Our target was a Hirsutella protein containing a geminivirus AL1 replication-associated catalytic domain. Its binding site lay along a helix and the loop beyond it.

The target sequence, possibly just one domain, was: MGASIARKAGKGRRDFVLCADVVFVTYTRSRVYDKEEFHRSLTQSLTDSLARVKATSKVAVEIFGSRELHSDGTPHYHVVLRFSARIYWPRARQSLSVWIVVDGEKVVDTNSINIRKKRRSESVAEFLYSVQTYVAKGGDVFGGWIGGRAVLARDPVDGLARTEEYGALTLRGRQHSAK

We began with this helical minibinder of 68 residues: MRRRRLTRKQRRMIRFFERQIDEAVASPPGPRRRLKLELALPYLAETDPADSPEVRALRRRVERLLAA

Folding the sequences together gives this model.
């Protein structure tokens, strides 16, 4: 009569500790085909994770990402995140989970989450440049470029520049810092 | 007076961007090459040491390439 312990893929990966202000995340098998819907769900989920703890309740996040399709049509998303302060998430895959509504219930979109940290030897500029040029290569992008020293001042969604879907890029903050 | 010397980390960063610009120039003209150049420019303008001769040279090179 004992219930079997349900085993989830990536059990060891759920112990990933994130202590950083920048990160590259891949959601490898998303159920969300529309990239703007994914962007909204991701934004809300990260806002909720930040708000859950008083230490991070005023931390803003910038998001830049892209959609790619597996050969079977399943989407996966590459996402670059910059937080306005260093965050500490001892269960980073849980904190980075995207929540969606399926049949009226709030569920996790995917547990298949790969996390790449900035190496200590890299500057933030090196990291952001490398991952954003990678993310943008296919052109199916969302969110805004995460510029050099630009940091969101207040709300995770309000400070982001928008990008054109087909790879034309507007650098956030440089065009509007003076007016 | 005395000019500040670049740290090892600053030199690494400058060499990194120099390499990225070189790779962009080696790429066929097009949106990806332009992306690599455009994205590099704000980092060169706002990265310590933004005002070094080496960084200024890279910035000017990127600006010339984008103007063409």
């Amino acid at each position: 009569m004992g219930a079997s312990i349900a085993r989830k893929a990536g059990k060891g990966r759920r112990d990933f500790v994130l202590c950083a202000d920048v990160v590259f995340v891949t959601y490898t098998r998303s159920r969300v085909y529309d990239k703007e819907e994914f962007h909204r769900s991701l934004t809300q989920s990260l806002t909720d994770s930040l708000a859950r703890v008083k230490a991070t309740s005023k931390v803003a996040v910038e998001i830049f990402g892209s959609r790619e399709l597996h050969s079977d049509g399943t989407p996966h998303y590459h996402v670059v995140l910059r937080f306005s302060a260093r965050i500490y998430w001892p269960r980073a895959r849980q904190s980075l989970s995207v929540w969606i509504v399926v049949d009226g219930e709030k569920v996790v979109d995917t547990n298949s989450i790969n996390i790449r940290k900035k190496r200590r030897s890299e500057s933030v500029a090196e990291f952001l440049y490398s991952v954003q040029t990678y993310v943008a290569k296919g052109g199916d992008v969302f969110g805004g470029w995460i510029g050099g020293r630009a940091v969101l001042a207040r709300d995770p969604v309000d400070g982001l520049a928008r990008t054109e879907e087909y790879g034309a890029l507007t650098l956030r903050g440089r065009q509007h810092s003076a007016k | 007076m005395r000019r500040r010397r670049l740290t090892r980390k600053q030199r690494r960063m400058i060499r990194f961007f120099e390499r990225q610009i070189d790779e962009a120039v080696a790429s066929p003209p097009g949106p990806r090459r332009r992306l690599k150049l455009e994205l590099a420019l704000p980092y060169l303008a706002e990265t310590d040491p933004a005002d070094s001769p080496e960084v200024r040279a890279l910035r000017r090179r990127v600006e010339r390439l984008l103007a063409a």

The binder's first two helices gathered around the target's Tyr129, with the second extending toward the target loop at Trp145. All the structures and binding changes you'll meet here came from computation, and none was measured in a lab.

Round one was F16K, which strongly disfavored predicted binding. Phe16, on the binder's first helix, had rested against the target's Glu126 and Tyr129. With lysine there, the binder could not be placed reliably, suggesting that the ring supplied important packing. The starting sequence remained the working design.

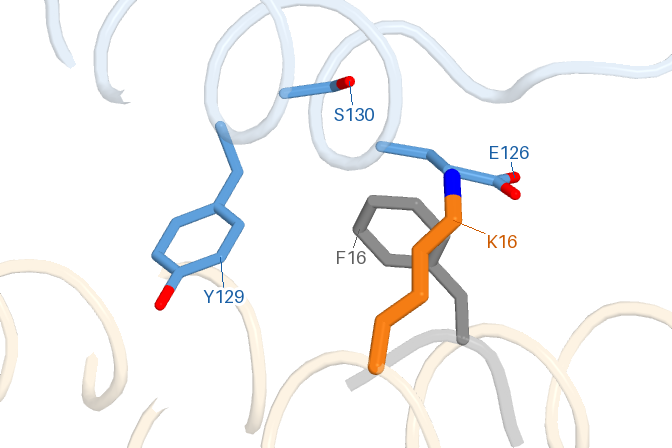
F16K, with the old side chain in gray, the new one in orange, and target residues Glu126, Tyr129 and Ser130 in blue. Each close-up shows one of several predicted models, with close polar atoms joined by dashes; a bond that most other predictions lack is treated as absent in the text.

With L39F+E46D in place for round two, modelled binding stayed about level. On the binder's second helix, Phe39 kept leucine's contacts with the target's Tyr129 and Trp145 but lost Thr133. Glu46 had grazed target Arg149, whereas Asp46 met Ala150. Neither swap was kept.

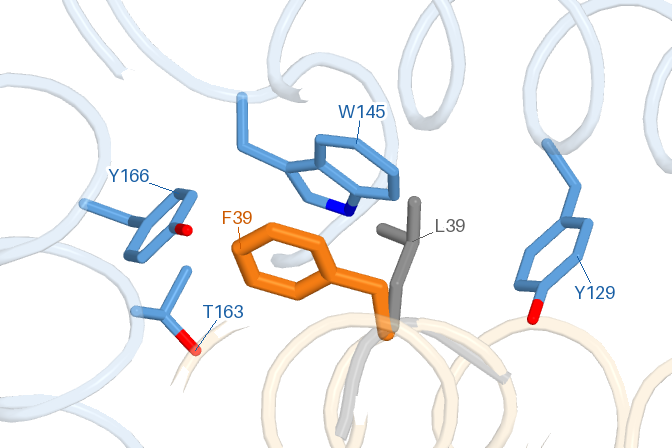
L39F near target Tyr129 and Trp145, with the old binder overlaid on the new pose.

In round three's simulations, the E38I variant was predicted to bind about as favorably as the working design. The binder shifted, but neither glutamate nor isoleucine at this second-helix position touched the target consistently. Glu38 stayed.

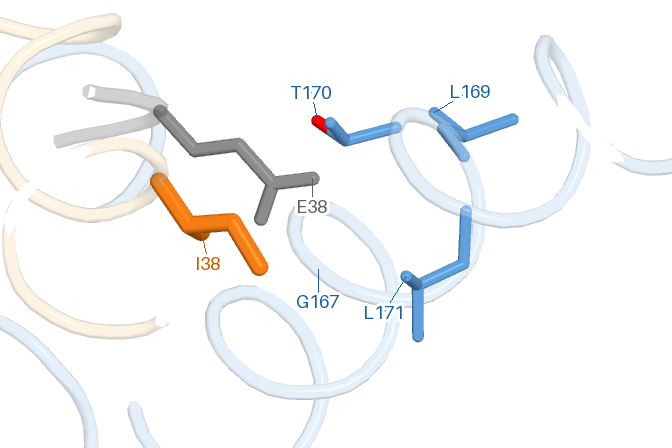
E38I, shown with target Gly167, Leu169, Thr170 and Leu171.

Applied in round four, K36Y was predicted to be binding-neutral. Tyrosine preserved this position's backbone hydrogen bond to target Tyr129 and added packing on Thr133, which the binder's Leu39 lost. The binder's Lys9 also reached the target loop from Arg120 to Glu122, yet the rearrangement brought no net benefit and was left behind.

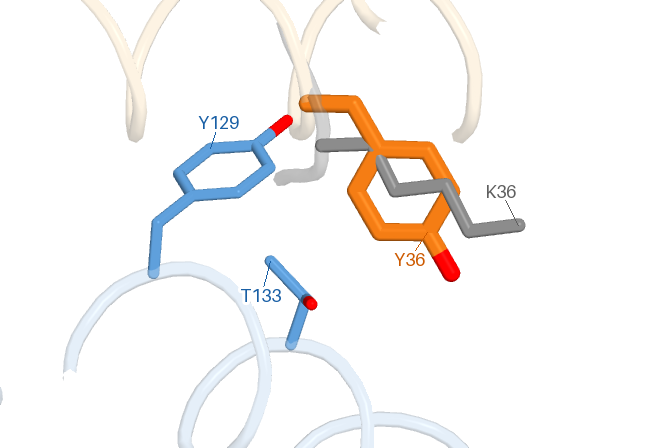
K36Y beside target Tyr129 and Thr133.

With R32E+E46D in round five, computed binding held roughly steady. Arg32, on the binder's second helix, had leaned on target Lys137. Glutamate only brushed it, despite the complementary charge, and Asp46 found no lasting partner. The working design was unchanged.

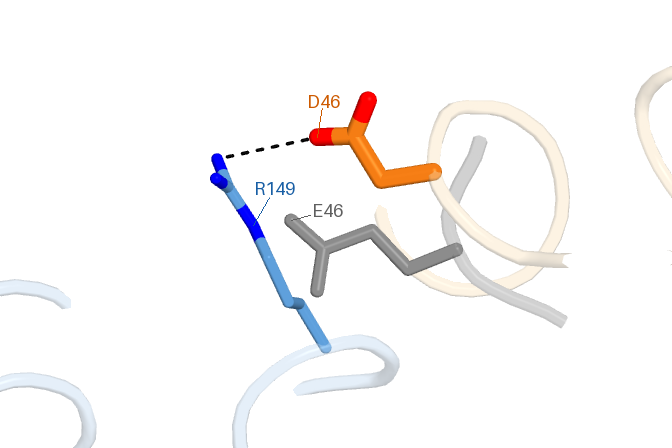
E46D and target Arg149, with the old binder superimposed on the new pose.

In round six's simulations, the L35Q+E38R variant was predicted to bind more favorably than the working design, and replaced it. The binder's Gln35 retained leucine's contact with target Ala136 and also reached Trp145, while its Pro42 settled against target Gly147. Arg38, like the glutamate before it, had no steady contact. Glutamine's longer reach may have helped, but the swaps were not tested separately.

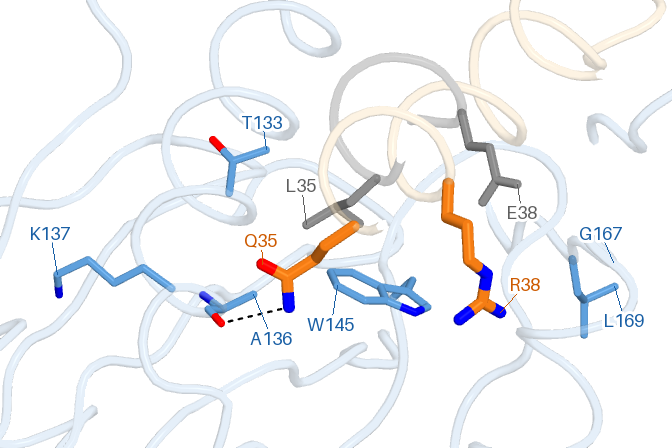
L35Q+E38R, with target residues including Ala136, Trp145 and Leu169.

Applied to this new working design in round seven, R38Y+A40T was essentially neutral in the prediction. Tyr38 found target Leu152, and Thr40 pressed on target Tyr129, which alanine had only skimmed. But the binder lost contacts from Gln35 to Trp145, Leu39 to Gln132 and Pro42 to Gly147. Gains and losses plausibly cancelled, and the pair was dropped.

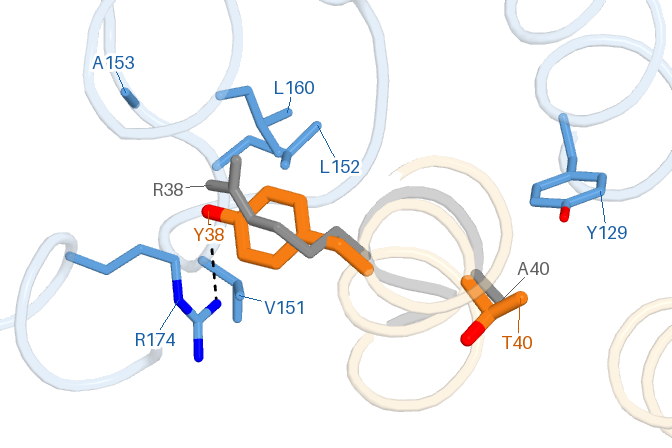
R38Y+A40T near target Tyr129 and Leu152, with the old binder overlaid on the new pose.

With K36Q in place for round eight, predicted binding fell. The backbone hydrogen bond to target Tyr129 survived, but the binder moved. Its Tyr43 gained target Trp145, while Gln35 lost that residue and Leu39 lost target Gln132. The cost may therefore have been indirect. Lys36 stayed.

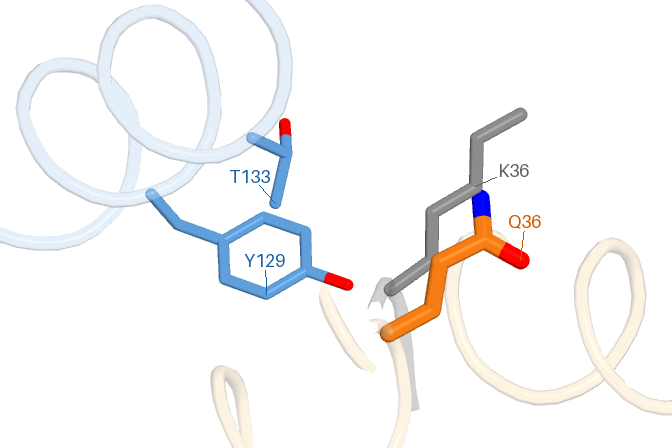
K36Q alongside target Tyr129 and Thr133.

In round nine's simulations, the F17M+L39D variant was predicted to bind far less favorably than the working design and was discarded. The binder's Phe17 had covered target Ala125 and Tyr129, and Leu39 had nestled among target Tyr129, Gln132, Thr133 and Trp145. No trustworthy arrangement emerged for the variant. Burying aspartate's charge was a likely penalty, although losing the phenylalanine ring could also have mattered.

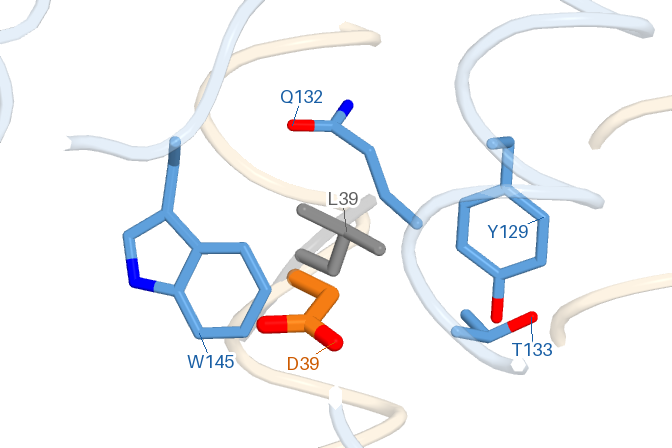
L39D among target Tyr129, Gln132, Thr133 and Trp145, with the variant laid onto the earlier pose.

Round ten applied F16K to the updated working design, and again it strongly disfavored predicted binding. Without Phe16 against target Glu126 and Tyr129, the modelled complex became uncertain. A flexible, charged side chain apparently could not stand in for the ring, so Phe16 remained.

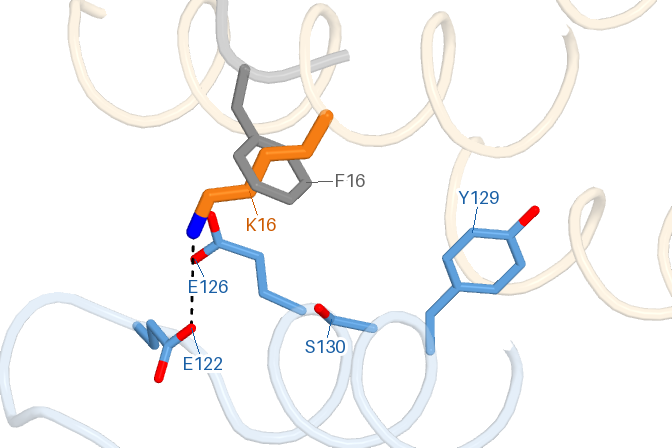
F16K with target Glu122, Glu126, Tyr129 and Ser130.

With P42N+R59M in round eleven, computed binding rose, and both swaps were carried forward. The binder's Pro42 had touched target Gly147. Asn42 instead lay against Gly148 and Val151, and hydrogen-bonded to the Gly148 backbone. Position 59, on the binder's third helix, had no steady target contact before or after. That made asparagine the likelier contributor, perhaps also by relieving a proline's strain on the helix, though no variant isolated it.

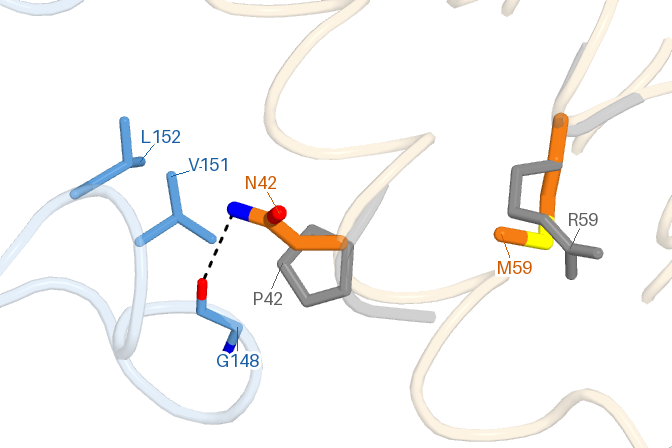
P42N+R59M with target Gly148, Val151 and Leu152, the old binder overlaid on the new pose.

In round twelve's simulations, the K36Q variant was again predicted to bind less favorably than the working design and was set aside. Its backbone bond to target Tyr129 persisted, but the binder's Arg32 and Asn42 lost hydrogen bonds to the target backbone at Thr133 and Gly148, respectively. Since uncharged tyrosine had been tolerated, charge alone seemed a poor explanation. Perhaps lysine and tyrosine both offered nonpolar surface that glutamine lacked.

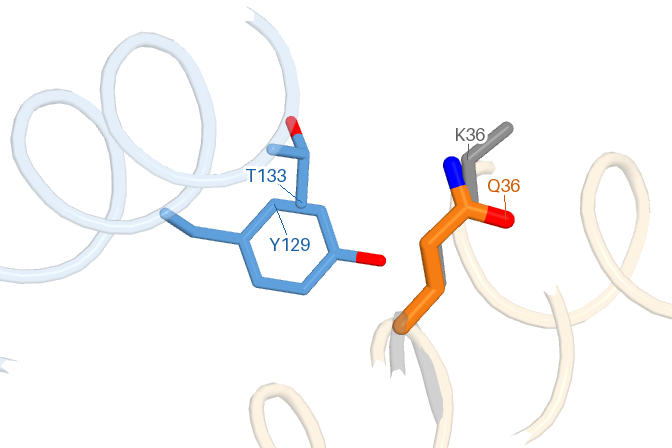
K36Q near target Tyr129 and Thr133, with the old binder superimposed on the new pose.

Applied in round thirteen, R32W favored predicted binding and joined the working design. Arginine had bonded to the target's Thr133 backbone and touched Lys137. Tryptophan spread across Thr133, Ala136, Lys137 and Trp145. That broad ring presumably outweighed the accompanying losses, which included the contacts of the binder's Lys36 and Ala40 with target Tyr129.

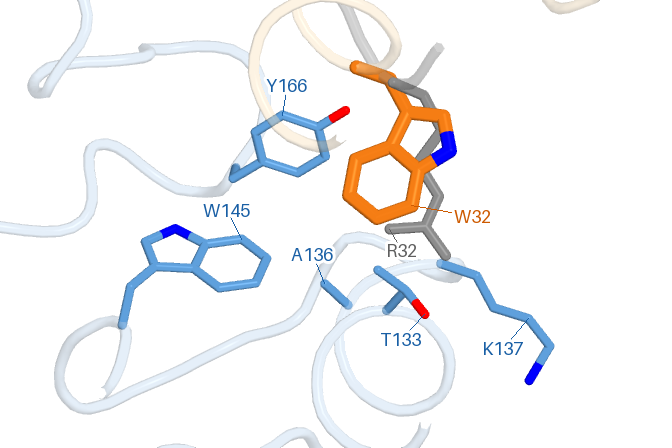
R32W with target Thr133, Ala136, Lys137, Trp145 and Tyr166.

With M13S in place for round fourteen, modelled binding stayed about level. The binder's Met13 had packed against target Ser123 and Glu126, which the short serine scarcely reached. New contacts elsewhere, including binder Phe17 on target Glu126 and binder Pro31 on target Leu169, may have compensated. Met13 was retained.

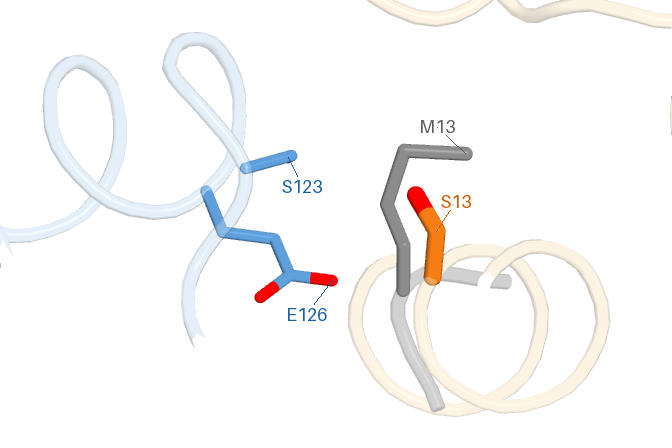
M13S beside target Ser123 and Glu126.

In round fifteen's simulations, the Y43L variant was predicted to bind more favorably than the working design, and was kept. Leucine preserved tyrosine's packing on target Ala125, Leu128 and Tyr129, while giving up Gly147 and the hydrogen bonds to Gln132 and the Ile146 backbone. Meanwhile, the binder's Leu39 gained target Gln132, Ala40 regained Tyr129, and Asn42 reached Gly147. The smaller side chain probably let its neighbors settle closer, a reminder that good packing can be worth more than hydrogen bonds.

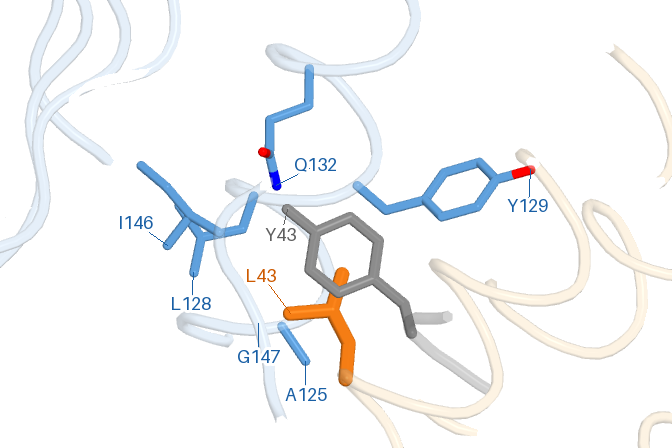
Y43L with target Ala125, Leu128, Tyr129, Gln132, Ile146 and Gly147.

The best design overall thus carried R32W+L35Q+E38R+P42N+Y43L+R59M, and its predicted binding was far better than the start's, with a confidently modelled interface.

Its sequence was: MRRRRLTRKQRRMIRFFERQIDEAVASPPGPWRRQKLRLALNLLAETDPADSPEVRALMRRVERLLAA

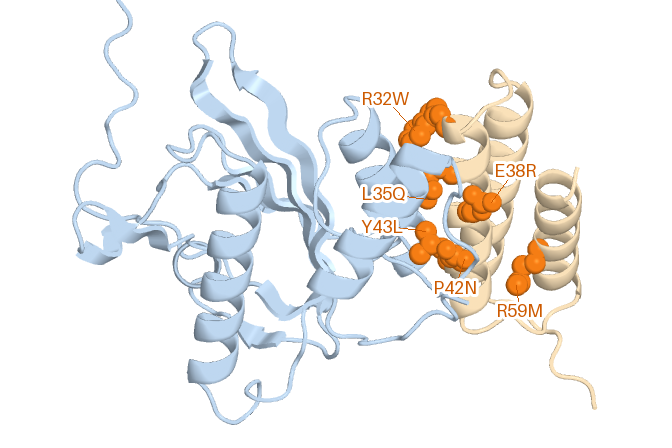
The final complex, with the target in pale blue, the binder in pale orange, and side chains changed from the start as orange spheres.

So what did this target want? The predictions favored a hydrophobic cluster around its Tyr129, built from the binder's Phe16, Phe17, Leu39, Ala40 and Leu43. They preferred leucine to tyrosine at binder position 43, and a broad aromatic ring at 32, against target Thr133, Ala136 and Trp145. Along the target loop they favored designs with the neutral amides Gln35 and Asn42, though each arrived with a companion swap. At the edges of the final model, the binder's Arg12 and Glu46 formed salt bridges with target Glu126 and Arg82, and Lys9 bonded to the target backbone. Binder positions 13 and 38 looked forgiving.

As for what to avoid in the binder, the predictions argued against lysine at 16, glutamine at 36, and methionine at 17 paired with aspartate at 39. Taken together, they favored keeping the center nonpolar and snug, with polar partners around the rim.